Q: How does a binder grip a surface that mixes acidic and basic side chains with small hydrophobic patches and exposed backbone? That is the problem posed by this site, which spans helices and loops of a bacterial winged helix-turn-helix domain-containing protein. The binder is a nanobody, numbered sequentially rather than by an antibody scheme.

Target: MSYAEFKSAIQHHLRKNRQGATWVELREALALPYDRACPEWTRRLEEEIGLVRRKGSGRALVWVLSSSSAAPSRAPQT

Starting nanobody: EVQLVESGGGLVQAGGSLRLSCVASGIILADSAQAWYRQPPGNERDWVATISRTLLLYADSVKGRFTVSRDNAKNTLYLQMNSLEPEDTATYYCWDVKARIWGQGTLVTVSS

Structure prediction before any mutation:
């Protein structure tokens, strides 16, 4: 799966599920064979589509799309 | 006892069609999500399509040519491949996310 295909699939799913989803829920919904989300792709989503990963009621971070254009981003790391 | 078995691969000319099947035993496909992947000779497995109860997704390279479907009564996943191109030559695998298993693959060869 290319990054562009991954981005489109994540964005499509989270637009339909405004409450958000954990990585495990996304993996299962998209039938992905990866145990973990790629960190580089996750950062790109945060910058490009306004992905926010926040603490929910459980231990896993919940992936949501931020409302409006105010998208969080992270500084590059060494 | 848990298995996915692909079939329907073969040699086909460019522009032709094939239908692949993936028969499951020991699991119920309707309770999970599945995907088709393909591995071109000498390359990594690459995503083709995903189906679940709520989703139907295709890779950009196969949109409009390939159709994924399920027959829950037969516990079988299908991939209808139309307008085949030489670039579609690969071993095709089915994947079940809940069981975390692959089939053994079925080879598709598209000649120009």

A: Every structure and binding outcome here is a computed prediction, and none comes from an assay. At the start, the binder's framework residues Tyr37 and Trp102 rest against target Pro33, while its Asp46, Trp47 and Asp60 cover target Met1 and Glu5. Binder Thr50 in CDR2 meets target Leu30. In CDR3, Trp95, Val97 and Arg100 engage the target between Arg27 and Asp35.

Q: Each step mutates the parent sequence, meaning the best nanobody so far. What does T54D do?

A: Predicted binding is about the same, so the parent sequence stays. In this pose, neither threonine nor aspartate makes a lasting contact from this CDR2 position, and the added charge appears to have no partner.

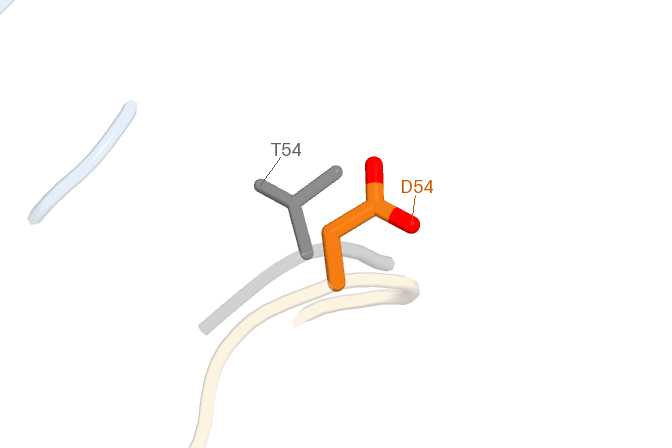
T54D, with the old side chain gray and the new one orange; target residues, blue in the close-ups, are too distant to be drawn here. Each close-up shows one of several predicted models, with close polar atoms joined by dashes; only those that persist from model to model count as bonds in the text.

Q: And A59N?

A: It is predicted to bind far more weakly. Ala59 in CDR2 only grazes target Glu5, and with asparagine the nanobody has no reliable placement. There may be little room for a larger side chain.

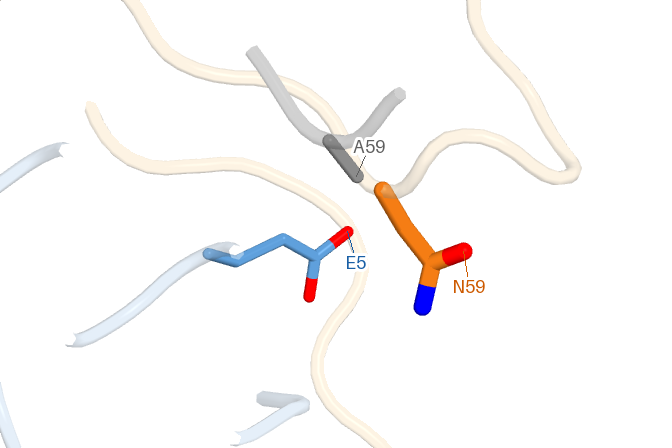
A59N beside target Glu5.

Q: What happens with T50I?

A: This mutation is predicted to impair binding. Binder Thr50 lies against target Leu30 and hydrogen-bonds to its backbone. Isoleucine keeps the branching but adds bulk and lacks the hydroxyl. Either could matter, though the variant's pose is too uncertain to tell.

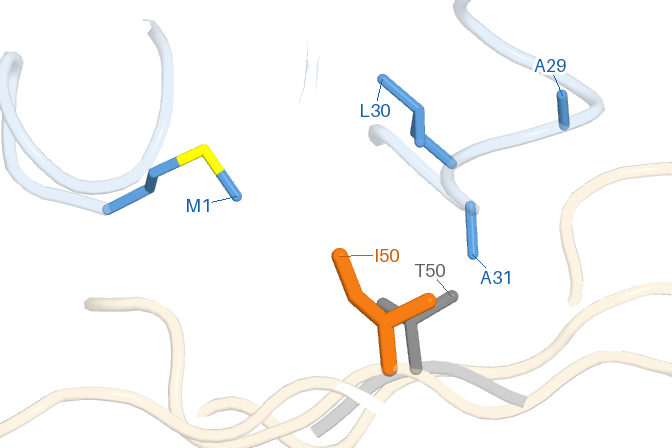
T50I with target Met1, Ala29, Leu30 and Ala31.

Q: How about Q34N, in CDR1?

A: The variant is expected to be a stronger binder and becomes the parent sequence. Both amides merely brush target Ala31, but nearby, binder Ala33 now packs against that residue and binder Tyr37 hydrogen-bonds to its backbone. The shorter side chain plausibly lets its neighbours settle closer.

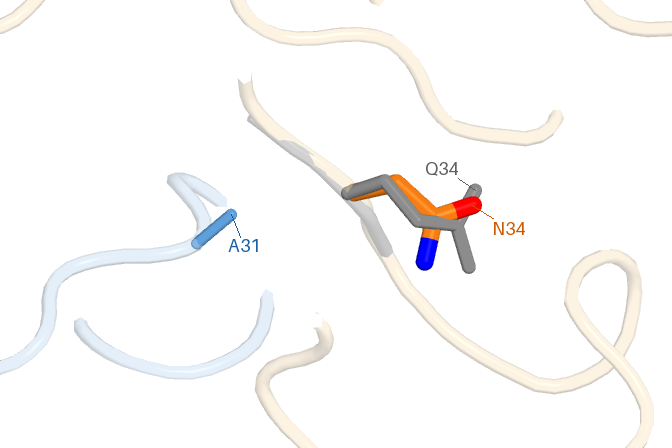
Q34N near target Ala31.

Q: On that parent sequence, what does T50N do?

A: It is predicted to bind more weakly. Asparagine preserves both the packing and the hydrogen bond with target Leu30. However, binder Tyr37 loses its bond to target Ala31, and binder Trp95 loses contact with target Leu32. The different shape seems to disturb the surrounding fit.

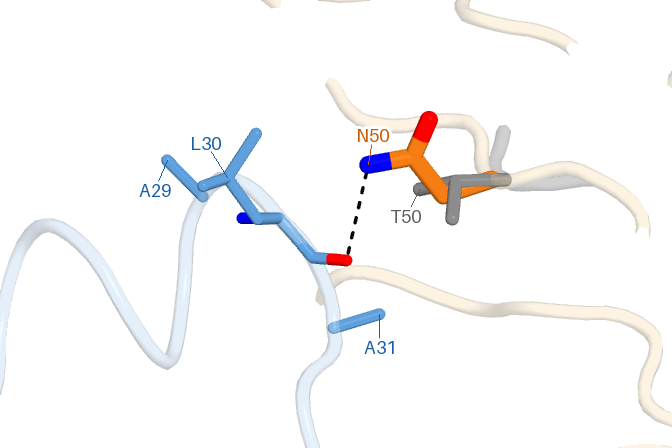
T50N with target Ala29, Leu30 and Ala31.

Q: What about L57A?

A: A weaker binder is expected. Leu57 in CDR2 lightly touches target Ala9 and Leu30, whereas alanine holds no stable contact. Trimming the side chain may remove hydrophobic cover or support for the binder's own loop.

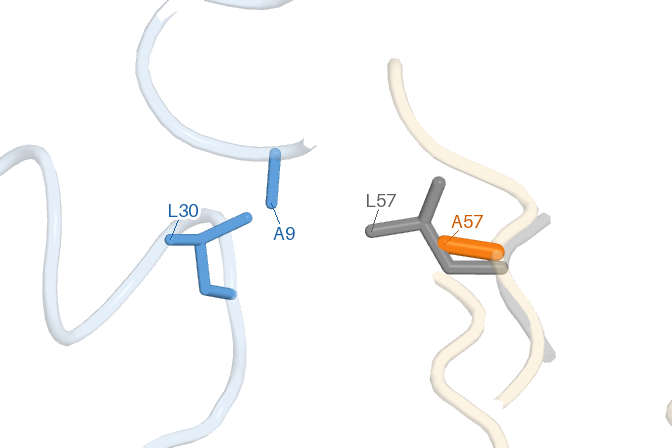
L57A with target Ala9 and Leu30.

Q: How do L55F and R100N fare together?

A: The pair is predicted to impair binding severely. In the parent sequence, Leu55 of CDR2 packs against target Leu30, and Arg100 of CDR3 forms a salt bridge with target Asp35. The variant cannot be placed with confidence. Phenylalanine adds rigid bulk and asparagine removes the charge, but this step cannot separate their effects.

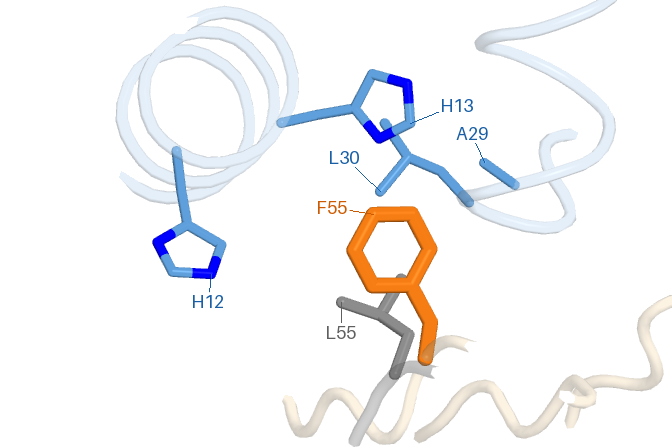
L55F with target His12, His13, Ala29 and Leu30.

Q: And V97Y, in CDR3?

A: This nanobody is predicted to bind more weakly. Its parent's Val97 nestles against target Arg27, Glu28 and Ala31. A tyrosine ring may be too large for that spot, although no dependable pose is available to show it.

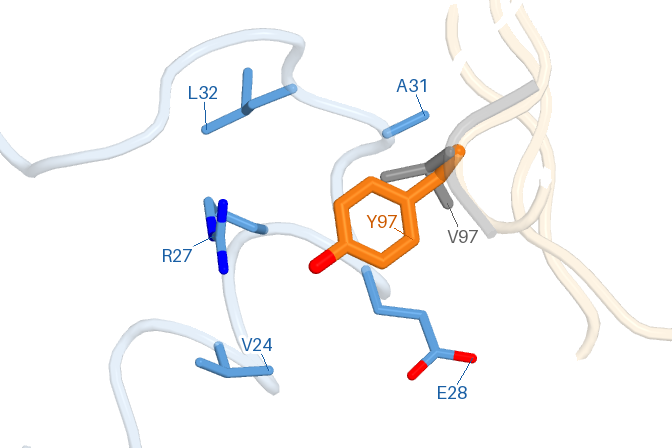
V97Y with target Val24, Arg27, Glu28, Ala31 and Leu32.

Q: What does L57P do?

A: Proline is predicted to impair binding. The light contacts with target Ala9 and Leu30 disappear, and a new hydrogen bond from binder Ser52 to the backbone of target Ala29 does not make up the difference. Proline restricts the backbone and might reshape CDR2.

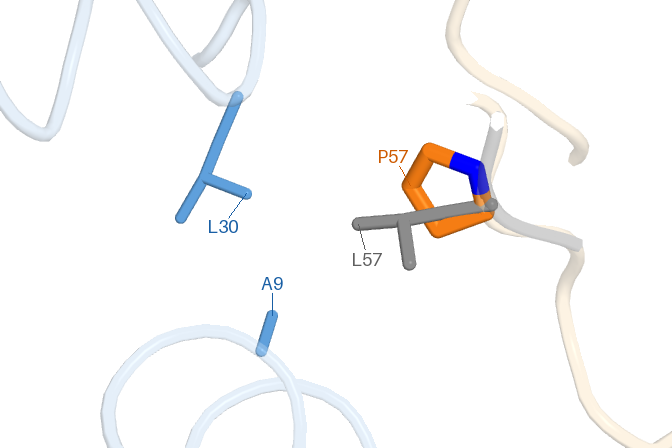
L57P with target Ala9 and Leu30.

Q: What about S52D, in the same loop?

A: It is expected to be a much weaker binder. Binder Ser52 sits at the edge of contact with target Ala29, and the aspartate variant has no trustworthy pose. A carboxylate facing backbone carbonyl oxygens would be unfavourable, which is one possible explanation.

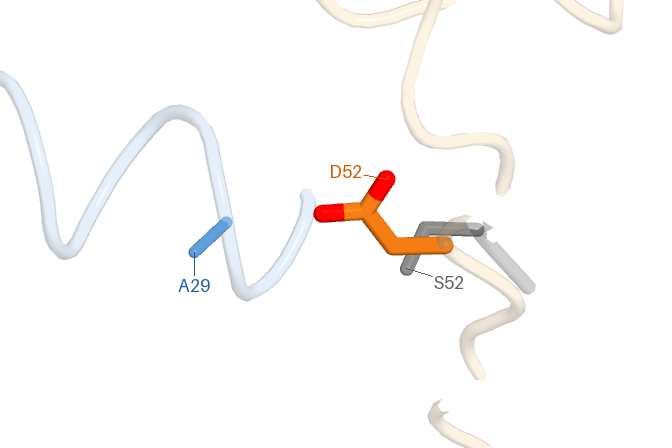
S52D beside target Ala29.

Q: How does N34G turn out?

A: The variant is predicted to bind more weakly, so the binder keeps Asn34. Glycine skims target Ala31 just as asparagine does, so the contacts do not explain the result. With both glutamine and glycine behind asparagine, an intermediate size may best support the local structure.

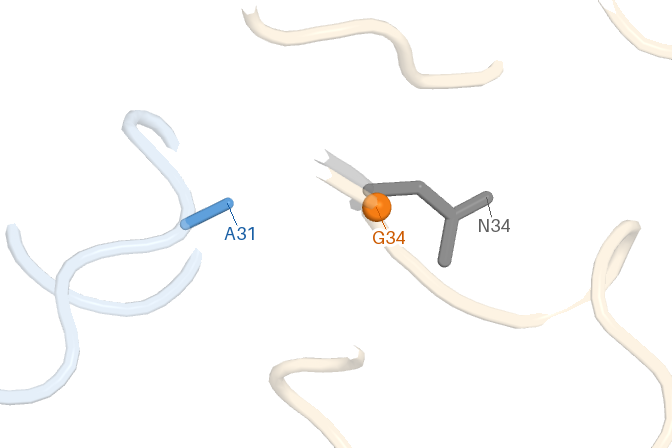
N34G near target Ala31.

Q: And T50Q?

A: Glutamine is predicted to impair binding greatly. Threonine's packing and hydrogen bond at target Leu30 give way to an unresolved pose. Isoleucine, asparagine and glutamine all fall short here, suggesting that the position suits threonine's combination of compact shape and hydroxyl.

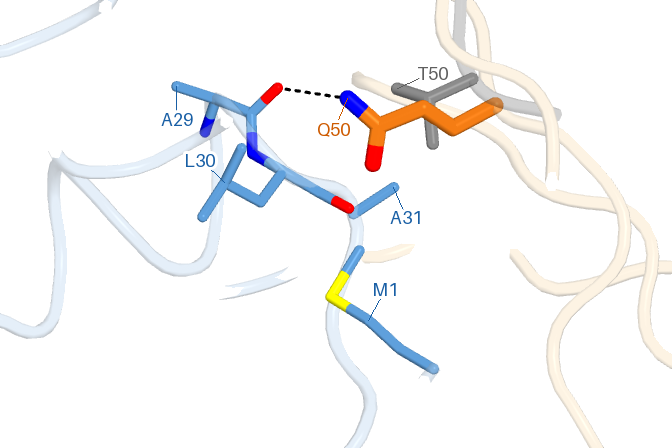
T50Q with target Met1, Ala29, Leu30 and Ala31.

Q: What happens with A59V?

A: A far weaker binder is expected. Alanine's faint contact with target Glu5 is again replaced by an uncertain placement. Since polar asparagine and nonpolar valine both fare badly, size is a likelier cause than polarity.

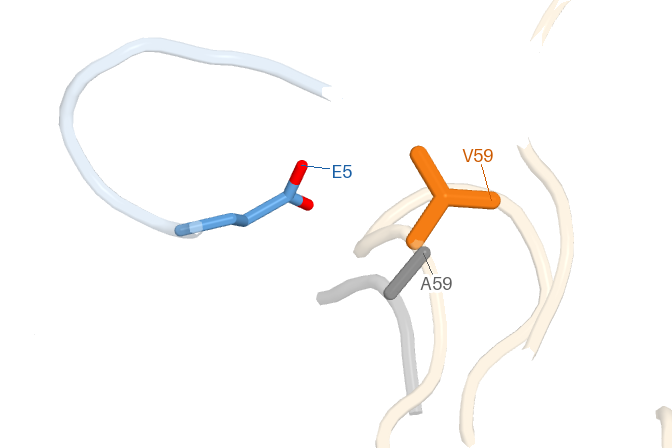
A59V beside target Glu5.

Q: The next step combines L55G and V97S. What is the outcome?

A: This variant is predicted to bind far more tightly, and both mutations enter the parent sequence. Binder Gly55 gives up leucine's packing against target Leu30. Binder Ser97 loses valine's contact with target Arg27, but still packs against target Glu28 and Ala31 and adds a hydrogen bond to the Glu28 backbone. Binder Arg100 also gains a bond to the backbone of target Pro33. A small hydroxyl side chain suits exposed backbone, and glycine may let CDR2 relax, but neither mutation can be credited alone.

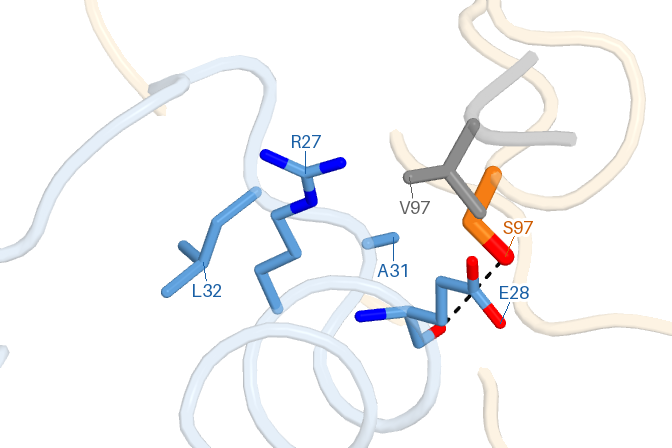
V97S with target Arg27, Glu28, Ala31 and Leu32.

Q: What about A35I together with S97I?

A: Together they are predicted to impair binding sharply. Ala35 in CDR1 only just reaches target Ala31, which binder Ser97 also contacts. Both mutations add branched bulk near that residue, and Ile97 has no hydroxyl to offer target Glu28. Crowding is plausible, but the pose is unreliable and either change could be responsible.

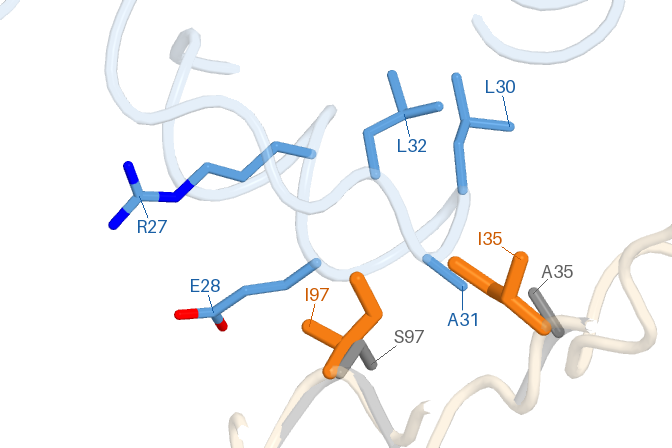
S97I and A35I laid onto the earlier design's pose, with target Arg27, Glu28, Leu30, Ala31 and Leu32.

Q: And L57V?

A: Predicted binding is essentially unchanged, and the parent sequence retains Leu57. Valine loses the light contacts with target Ala9 and Leu30, as alanine and proline do on an earlier parent, so that loss alone is a poor explanation for their results. A branched hydrophobic side chain may instead help hold CDR2 in shape.

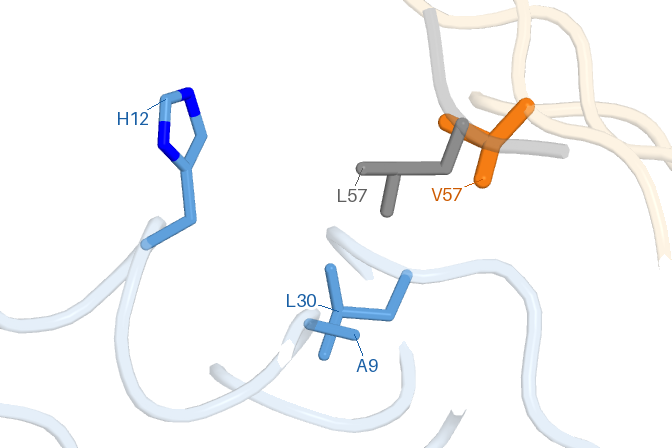
L57V with target Ala9, His12 and Leu30.

Q: What does R100L do?

A: The nanobody is predicted to bind much more weakly. Its Arg100 provides the salt bridge to target Asp35 and a hydrogen bond to the backbone of target Pro33, while leucine makes no persistent contact. Those polar interactions appear to outweigh any repulsion from the target's nearby Arg27.

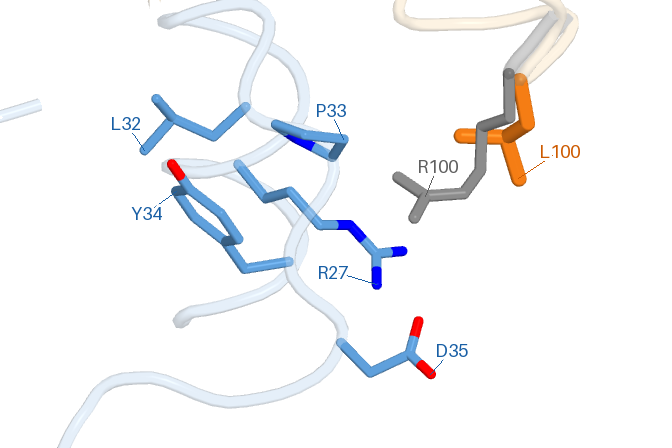
R100L with target Arg27, Leu32, Pro33, Tyr34 and Asp35.

Q: How about S97Q?

A: It is expected to be a far weaker binder. Glutamine still packs against target Ala31, but loses both the packing and the hydrogen bond at target Glu28. Polarity alone seems insufficient: the longer side chain probably carries its donor beyond the backbone that serine reaches.

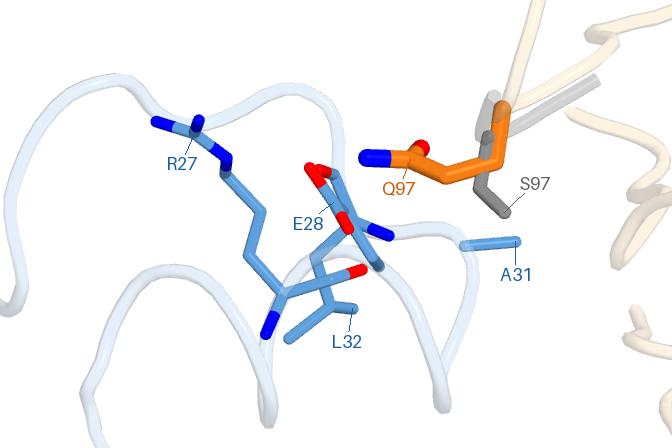
S97Q with target Arg27, Glu28, Ala31 and Leu32.

Q: What does T54D do on the present parent sequence?

A: Here it is predicted to improve binding, and it is carried forward. In this parent, Thr54 already hydrogen-bonds through its own backbone to target Lys16. Binder Asp54 keeps that bond, adds another from its backbone to target His12, hydrogen-bonds to target His13, and packs against His13 and Lys16. A carboxylate suits this patch of histidine and lysine. The same mutation makes no clear difference in the starting nanobody, so the intervening changes have probably brought the loop within reach.

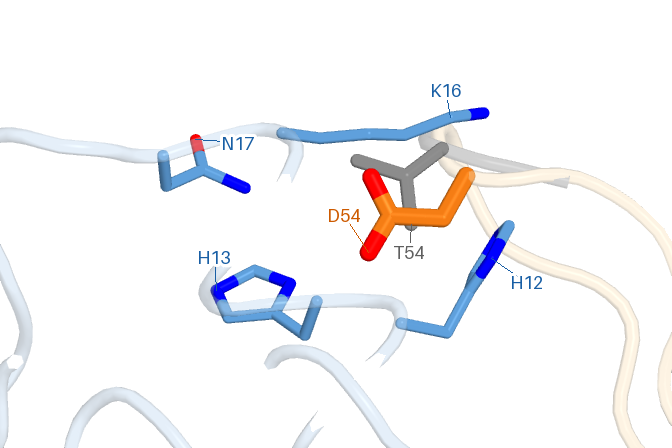
T54D with target His12, His13, Lys16 and Asn17.

Q: Which design is best overall?

A: The one carrying Q34N, T54D, L55G and V97S. It is predicted to bind far more tightly than the start, with a confidently modelled interface.

Its sequence is: EVQLVESGGGLVQAGGSLRLSCVASGIILADSANAWYRQPPGNERDWVATISRDGLLYADSVKGRFTVSRDNAKNTLYLQMNSLEPEDTATYYCWDSKARIWGQGTLVTVSS

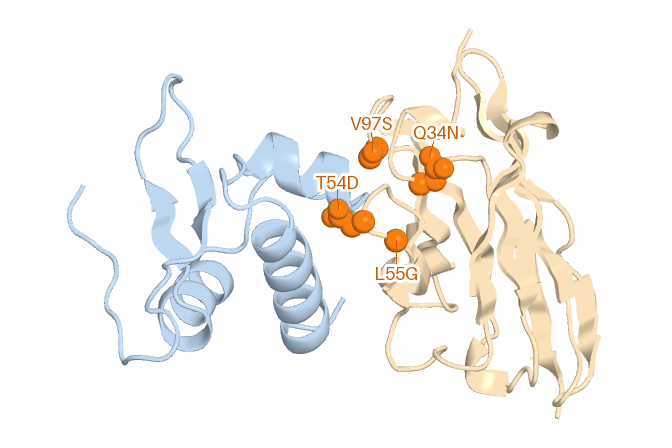
The whole final complex, with the target pale blue, the binder pale orange and the side chains that differ from the start as orange spheres.

Q: What does this target want from a binder?

A: The predictions favour aromatic side chains around target Pro33, supplied by binder Tyr37, Trp95 and Trp102, with binder Asp46, Trp47 and Asp60 holding the target's Met1 and Glu5. They also favour hydrogen bonds to exposed target backbone, as from binder Tyr37 to Ala31 and from a short serine at position 97 to Glu28. Charge helps where it has a partner: binder Arg100 faces target Asp35, and binder Asp54 suits target His13 and Lys16 once CDR2 can reach them.

Around those contacts, the favoured binder has Asn34, Thr50, small residues at 52 and 59, and leucine or valine at 57. Its Gly55 is supported only in combination with Ser97. The predictions argue against extra bulk at binder positions 50, 59 and 97, aspartate at 52, glycine at 34, alanine or proline at 57, and giving up the arginine at 100.